# Antibody substitutions against a META domain-containing protein

The target is a META domain-containing protein from an unclassified Sulfuricurvum, or possibly one domain of it.

Target (residues written without a prefix): MMKRIFATMTAALLIGGCSTLQIGSKDPLNGEWKSLSSSATIRFDNGRISGSDGCNRFGSAYISSGDTLMISDKMMSTMMACEPERMKSADQFRHVLMLSKRYRLGEKTLTLLGTSGEILGEFVRIEKQP

Starting Fv (heavy chain H: and light chain L:, each numbered sequentially): VH: EVQLQESGPSLVKPSQTLSLTCSVTGDSISKRYWSWIRKFPGNKLEYMGYITASGLTNYHPSLKSRISITRDTSKNQYYLQLNSVTTEDTATYYCARFDMQYWGQGTSVTVSS VL: DIVLTQSPATLSVTPGDSVSLSCRASQSIESGLHWYQQKSHESPRLLIKYASTRLSGIPSRFSGSGSGTDFTLSINSVETEDFGMYFCQQLEQAPATFGGGTKLEIK

Folding the sequences together gives this model.
Amino acid sequence: MMKRIFATMTAALLIGGCSTLQIGSKDPLNGEWKSLSSSATIRFDNGRISGSDGCNRFGSAYISSGDTLMISDKMMSTMMACEPERMKSADQFRHVLMLSKRYRLGEKTLTLLGTSGEILGEFVRIEKQP
Amino acid sequence: EVQLQESGPSLVKPSQTLSLTCSVTGDSISKRYWSWIRKFPGNKLEYMGYITASGLTNYHPSLKSRISITRDTSKNQYYLQLNSVTTEDTATYYCARFDMQYWGQGTSVTVSS
Amino acid sequence: DIVLTQSPATLSVTPGDSVSLSCRASQSIESGLHWYQQKSHESPRLLIKYASTRLSGIPSRFSGSGSGTDFTLSINSVETEDFGMYFCQQLEQAPATFGGGTKLEIK
Repeated sequence: MMKRIFATMTAALLIGGCSTLQIGSKDPLNGEWKSLSSSATIRFDNGRISGSDGCNRFGSAYISSGDTLMISDKMMSTMMACEPERMKSADQFRHVLMLSKRYRLGEKTLTLLGTSGEILGEFVRIEKQP
Repeated sequence: EVQLQESGPSLVKPSQTLSLTCSVTGDSISKRYWSWIRKFPGNKLEYMGYITASGLTNYHPSLKSRISITRDTSKNQYYLQLNSVTTEDTATYYCARFDMQYWGQGTSVTVSS
Repeated sequence: DIVLTQSPATLSVTPGDSVSLSCRASQSIESGLHWYQQKSHESPRLLIKYASTRLSGIPSRFSGSGSGTDFTLSINSVETEDFGMYFCQQLEQAPATFGGGTKLEIK
């Protein structure tokens, strides 16, 4: 996945079109999400994905198009050693990210899906307080 | 009582594949993450990568095209494979638990014709 | 890559001296700096994690301090068993990196 940075996807220079506006600002994934099954969190920010797997912070690049999601396997991560059960949960979350190929958005929900549409992980949007 | 022990060849020819084994006792490799580190002549340390409890891997970017870390949970062992070695891969190789508190004793590998 | 620069490269002291070893990061790593000791023909031994947390079994004469980019390992009253190599390491940004080391040797 070249550059994993999302900037090249449609850094189409300000040429206009919804895709160019979404290069920098309008990805509906943008924001912070909390896992329903663990303490993991995800932040999407215009081609960058980051967060916590419950033990370590992580970062990578992503590309989305329609309902598809491609997360770079060049994952950057801190390398804390947490308790074994926390490390197992973090590992399972990393699998969710790496297997994800599609997504579904609801009003405040995010579902990560595999190639066949199987549910891999479910998340709720974290609302920021003023 | 966690113990790690590296094993493998001490001499490898250029362009060949370096293969090392880390045998673990006193802990289960399926419960933790495990690392490979090497120390070059001149005391320079490099973190090569790790394998997670479920088998996911993370590699140093400069090695990604030729490194593989795998495991066999039934033998409680994990492995390093480094392809297409050159003399610059001459080093002492260590296996270590991910928290860096338990290390093997290290195995010296020379890459030479 | 985050570069860790250790200084001095070699430190010659008499047992009983107190010393400080420096590690400087090329960019902030907050408190994500770890210290190791390696004696001849031994594997590295983790002394301090996260800048200042001493591991169980490490003598209290070892202490760590610093945050951001500047970190120090202090050894109060060096003992003969303390001579060897000392490395810093960061784990805050992949790839994990080590400093070039400081050799602590007897004067």

All structures and binding effects described here were predicted by computation rather than measured.

## The heavy-chain loops and their neighbours

Round 1 combined H:A53P, H:L56V and H:N58S, for a large predicted loss. In the parent, these CDR-H2 residues spanned the site: H:A53 grazed D91, H:L56 lay against helix residues R94 and H95, and H:N58 hydrogen-bonded to the M75 backbone. The variant could not be placed reliably. Shorter side chains may have fallen out of reach, or proline may have strained the loop.

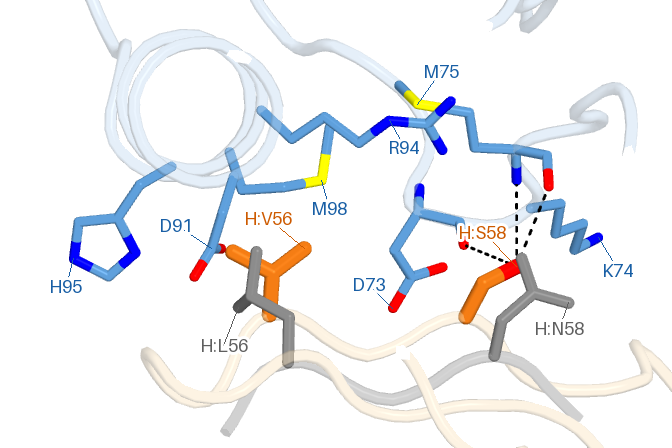
H:L56V and H:N58S near M75, R94 and H95, with old side chains gray, new ones orange and target residues blue. Throughout, dashed lines are the polar contacts of just the one model drawn; a bond that most other predictions lack is treated as absent in the text.

With H:Y33H, H:Y50F and H:F98S in round 2, predicted affinity fell steeply. H:Y33 had rested on M87 and D91 and hydrogen-bonded to the M87 backbone, H:Y50 had touched M79, and H:F98 had covered M79, A81 and M87. No dependable pose emerged. Methionines pack well against aromatic rings, so reducing that surface was a plausible cause.

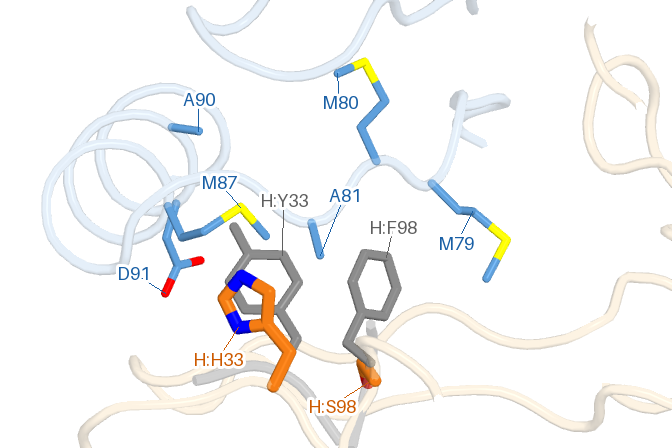
H:F98S and H:Y33H laid onto the parent's pose, near M79, A81, M87 and D91.

Round 3 paired H:L56N with L:A94L, and predicted binding was greatly reduced. The binding mode became uncertain. Polar asparagine may have replaced leucine poorly against R94 and H95, or the larger L:L94 may have crowded M76 and S77, which alanine had only brushed.

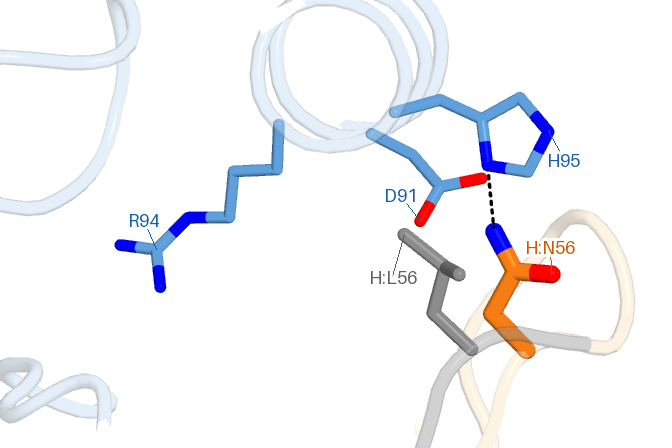
H:L56N beside D91, R94 and H95.

H:F98Q and L:Y50F, in round 4, were predicted to be tolerated. H:Q98 traded the ring's packing for hydrogen bonds to the backbone of M79 and M80, perhaps an even exchange. L:F50 lay against M80 as tyrosine had. The parent was retained.

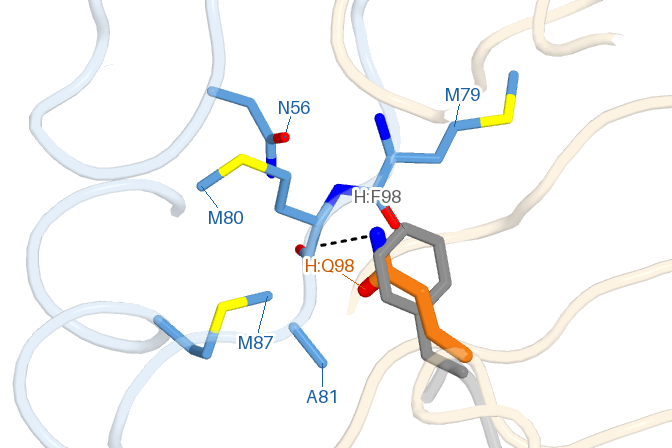
H:F98Q beside M79, M80, A81 and M87.

## Along the target's helix

Round 5 introduced H:A53M and L:Q93L and gave a large predicted gain. Where alanine had scarcely reached D91, H:M53 settled against M87 and K88. A long, flexible, nonpolar side chain suits both methionine and the hydrocarbon stem of lysine. Position L:93 made no persistent contact before or after, so H:A53M was the likelier cause, though it was not tested alone. This variant became the parent.

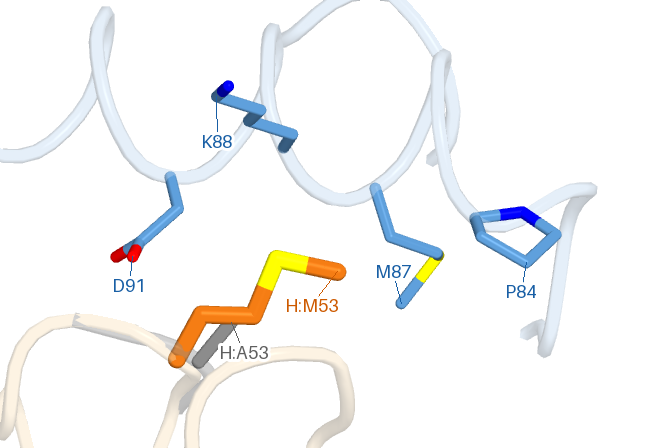
H:A53M among P84, M87, K88 and D91.

After H:T52S and L:A94Q in round 6, predicted binding was essentially unchanged. Serine preserved threonine's hydroxyl and its hydrogen bond to D91. L:Q94 skimmed more of the target's loop than alanine had, without a firm contact, and H:Y33 lost a hydrogen bond to the D91 backbone. Neither substitution was kept.

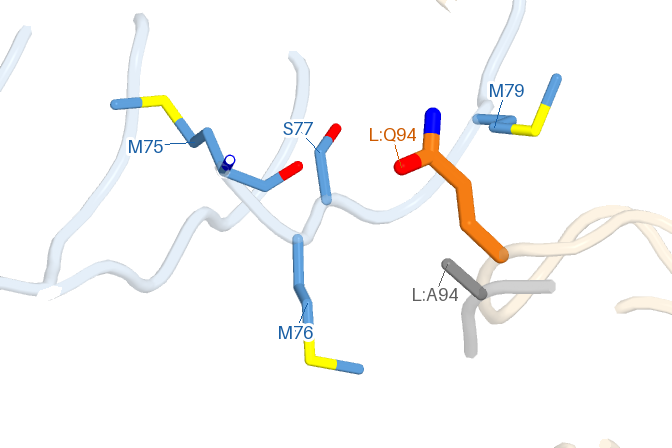
L:A94Q next to M75, M76, S77 and M79.

Round 7 brought together H:Y33V, H:M53G and L:Y50F, which were predicted to be highly damaging. No trustworthy complex was obtained. Since L:Y50F had been part of a tolerated pair, the likelier cause was stripping away the heavy-chain side chains that covered M87, K88 and D91.

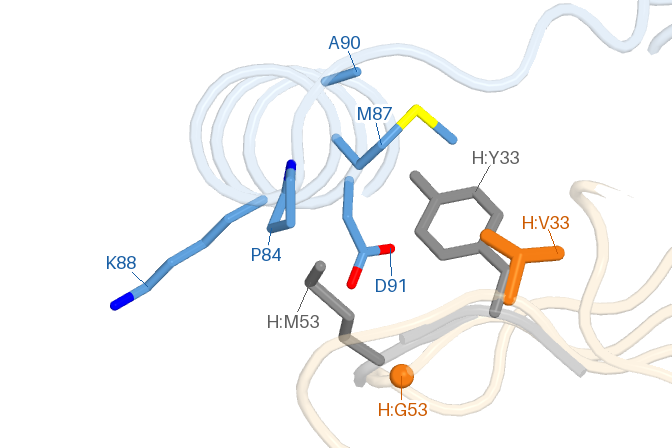
H:Y33V and H:M53G laid onto the parent's pose, near M87, K88 and D91.

Predicted affinity also fell sharply in round 8, with H:Y33F and H:L56A. The pose was unresolved. Phenylalanine lacked the hydroxyl for tyrosine's hydrogen bonds to the M87 and D91 backbone, while alanine offered little of leucine's surface to R94 and H95. Either could have mattered.

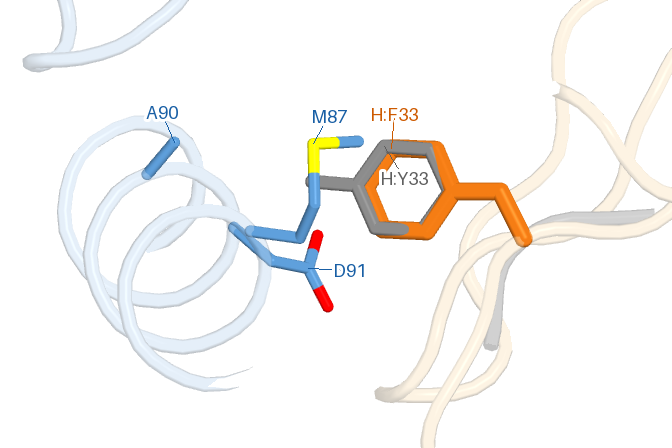
H:Y33F beside M87, A90 and D91.

In round 9, H:Y33W, L:L91I and L:E92Y improved predicted binding. Tryptophan gave up tyrosine's hydrogen bonds but extended its packing from M87 and D91 to R94, suggesting that a broad ring could compensate for the hydroxyl. L:I91 preserved leucine's packing and backbone hydrogen bond with M79, and L:Y92, like glutamate, only grazed the loop. Elsewhere, H:M53 gained contact with D91 and L:L93 with M76, while H:N58 lost its bond to M75. All three substitutions passed into the new parent, their separate contributions unknown.

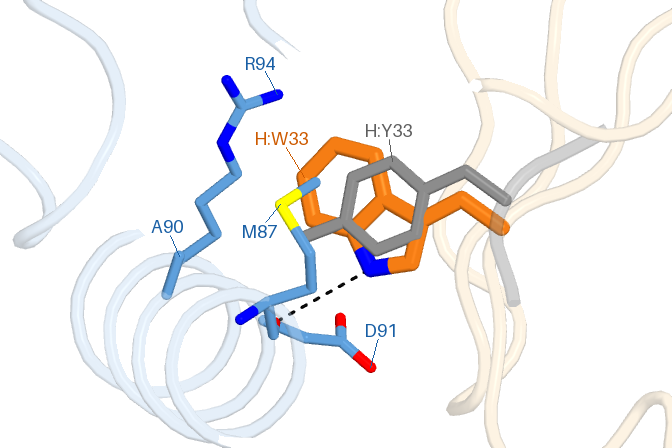
H:Y33W against M87, D91 and R94.

Round 10 tried H:S54E, H:L56E and L:L93P, at a large predicted loss. H:S54 had hydrogen-bonded to D91 and H95, H:L56 had leaned on R94 and H95, and L:L93 on M76. The variant had no reliable placement. Acidic side chains near D91 may have been repelled despite the nearby R94, and proline may have distorted CDR-L3.

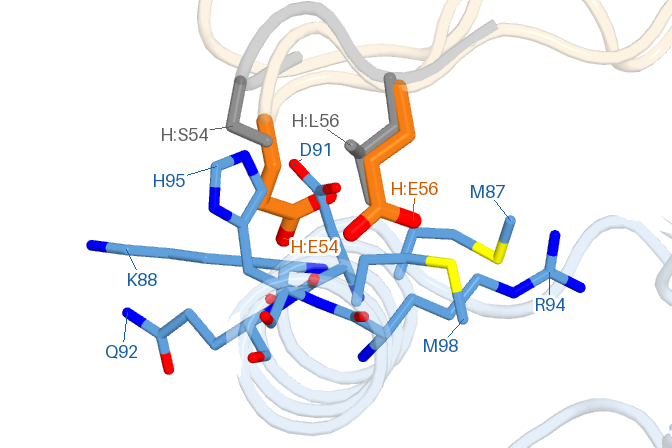
H:S54E and H:L56E laid onto the parent's pose, near D91, R94 and H95.

With H:T52V, H:S54A and L:Y92N in round 11, predicted binding was strongly reduced. H:V52 still touched D91 and H:A54 kept its backbone bond, but the side-chain hydrogen bonds to D91 and H95 vanished. L:N92 brushed only T78, and L:A94 lost contact with M79. New bonds from H:W33 and the H:M53 backbone to D91 apparently could not compensate, suggesting that this carboxylate favored polar side chains in CDR-H2.

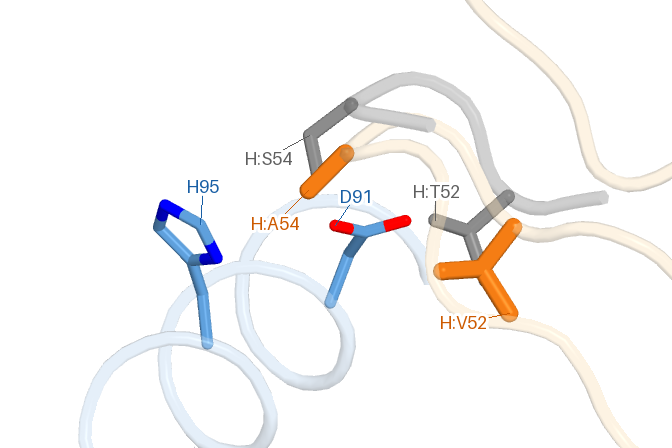
H:S54A and H:T52V beside D91 and H95.

## CDR-L3 and the heavy-chain contacts

Round 12 made L:I91V and L:A94G, leaving predicted affinity about level. Both kept their backbone hydrogen bonds, to M79 and S77 respectively. Valine still packed against M79, although glycine lost alanine's contact there. Backbone pairing may have mattered more here than side-chain size. The parent stayed.

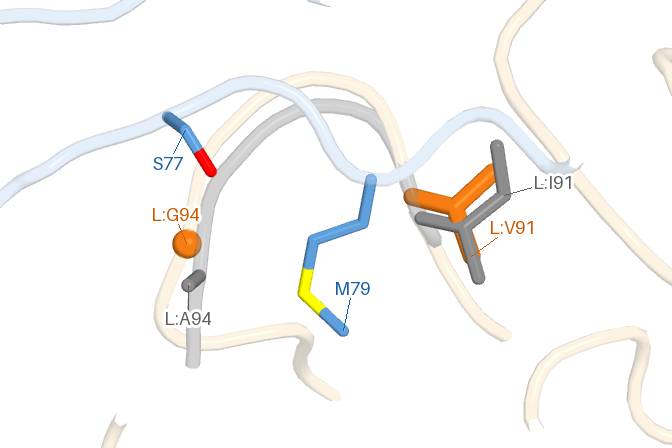
L:I91V and L:A94G alongside S77 and M79.

H:L56G, H:F98V and L:Y50H followed in round 13, with a large predicted loss. No convincing pose was found. Glycine removed the side chain facing R94 and H95, while valine offered neither phenylalanine's coverage of M79, A81 and M87 nor glutamine's hydrogen bonding. Histidine may also have disturbed L:Y50's packing on M80 and its bond to the A81 backbone.

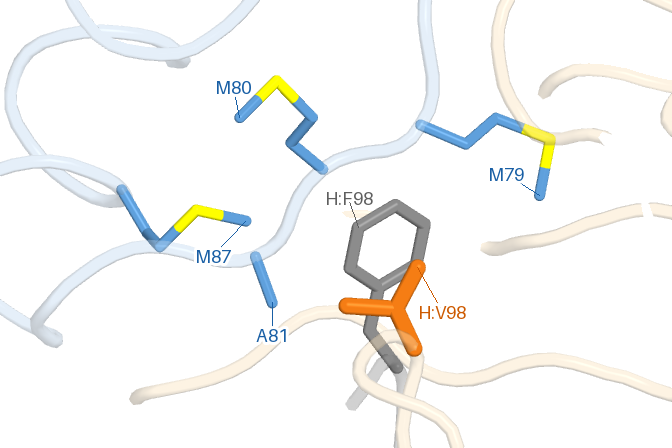
H:F98V near M79, M80, A81 and M87.

Round 14 combined H:S54N and L:A94T, and predicted affinity rose. H:N54 lost serine's bond to H95, but kept backbone and side-chain hydrogen bonds to D91 and added packing there. L:T94 retained alanine's contacts, and its hydroxyl bonded to the S77 backbone. The H:M53 backbone also bonded to D91, and H:N58 regained M75. Either substitution could have driven the gain, and both entered the parent.

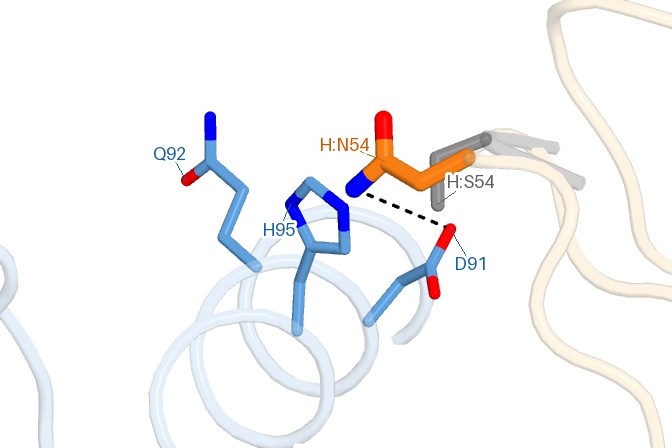
H:S54N beside D91, Q92 and H95.

In round 15, H:R32S, H:T52F and L:L93M were predicted to be severely damaging. H:F52 packed against D91 and R94 but could not make threonine's hydrogen bond. H:W33 and H:Y50 lost their contacts with R94, and H:F98 with M87, as if the ring had displaced its neighbours. New bonds to D91 from H:W33 and H:N54, and L:T94 packing on S77, seemingly did not offset this. Position H:32 remained peripheral, and L:M93 touched M76 as leucine had.

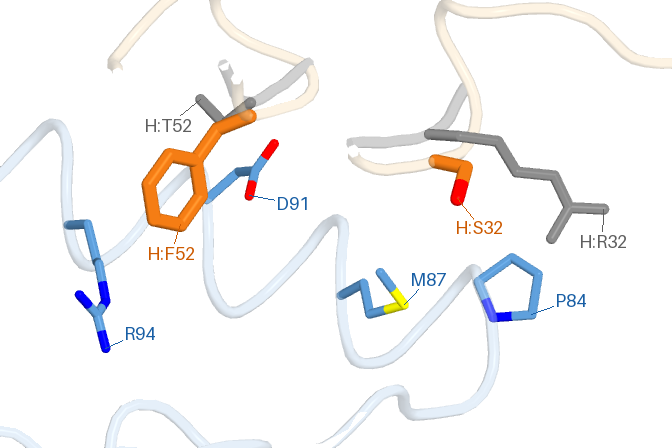
H:T52F and H:R32S near P84, M87, D91 and R94.

## The whole interface

The round 14 design was the best overall, carrying H:Y33W, H:A53M, H:S54N, L:L91I, L:E92Y, L:Q93L and L:A94T. Its interface was modelled with confidence, and its predicted binding was greatly improved over the start.

Its sequence: VH: EVQLQESGPSLVKPSQTLSLTCSVTGDSISKRWWSWIRKFPGNKLEYMGYITMNGLTNYHPSLKSRISITRDTSKNQYYLQLNSVTTEDTATYYCARFDMQYWGQGTSVTVSS VL: DIVLTQSPATLSVTPGDSVSLSCRASQSIESGLHWYQQKSHESPRLLIKYASTRLSGIPSRFSGSGSGTDFTLSINSVETEDFGMYFCQQIYLTPATFGGGTKLEIK

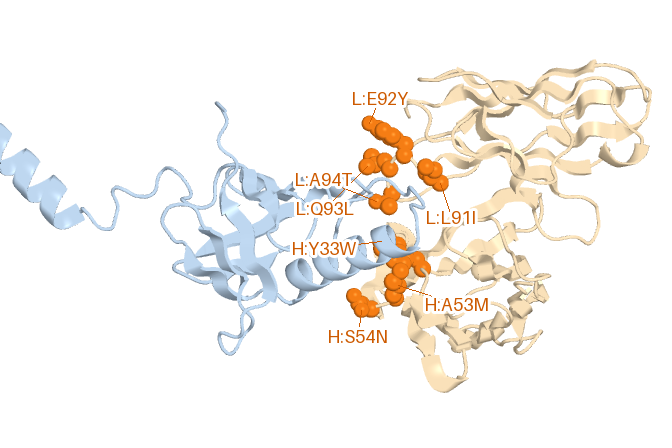
The complete complex, with the target pale blue, the binder pale orange and side chains differing from the start as orange spheres.

## What the target wants

On the helix, the predictions favored neutral hydrogen-bond donors around D91: threonine or serine at H:52, and asparagine or serine at H:54. Around these they favored broad packing, with tryptophan at H:33, methionine at H:53 and leucine at H:56. Every variant replacing H:L56 had a large predicted loss, although each also carried other substitutions.

On the loop, the modelled interface surrounded M79 with H:Y47, H:Y50, H:F98, L:I91, L:T94 and L:A96, while L:Y50 covered M80 and L:L93 touched M76. The predictions favored nonpolar surface for these methionines, together with hydrogen bonds to the loop's backbone from H:N58, L:I91 and L:T94. Glutamine was a tolerated alternative at H:98. Outside the loop, L:E30 formed a salt bridge with R57, whose value was untested.

With the caution that substitutions always came in groups, the predictions argued against small residues at H:33, H:56 and H:98, nonpolar replacements at H:52, and added negative charge near D91.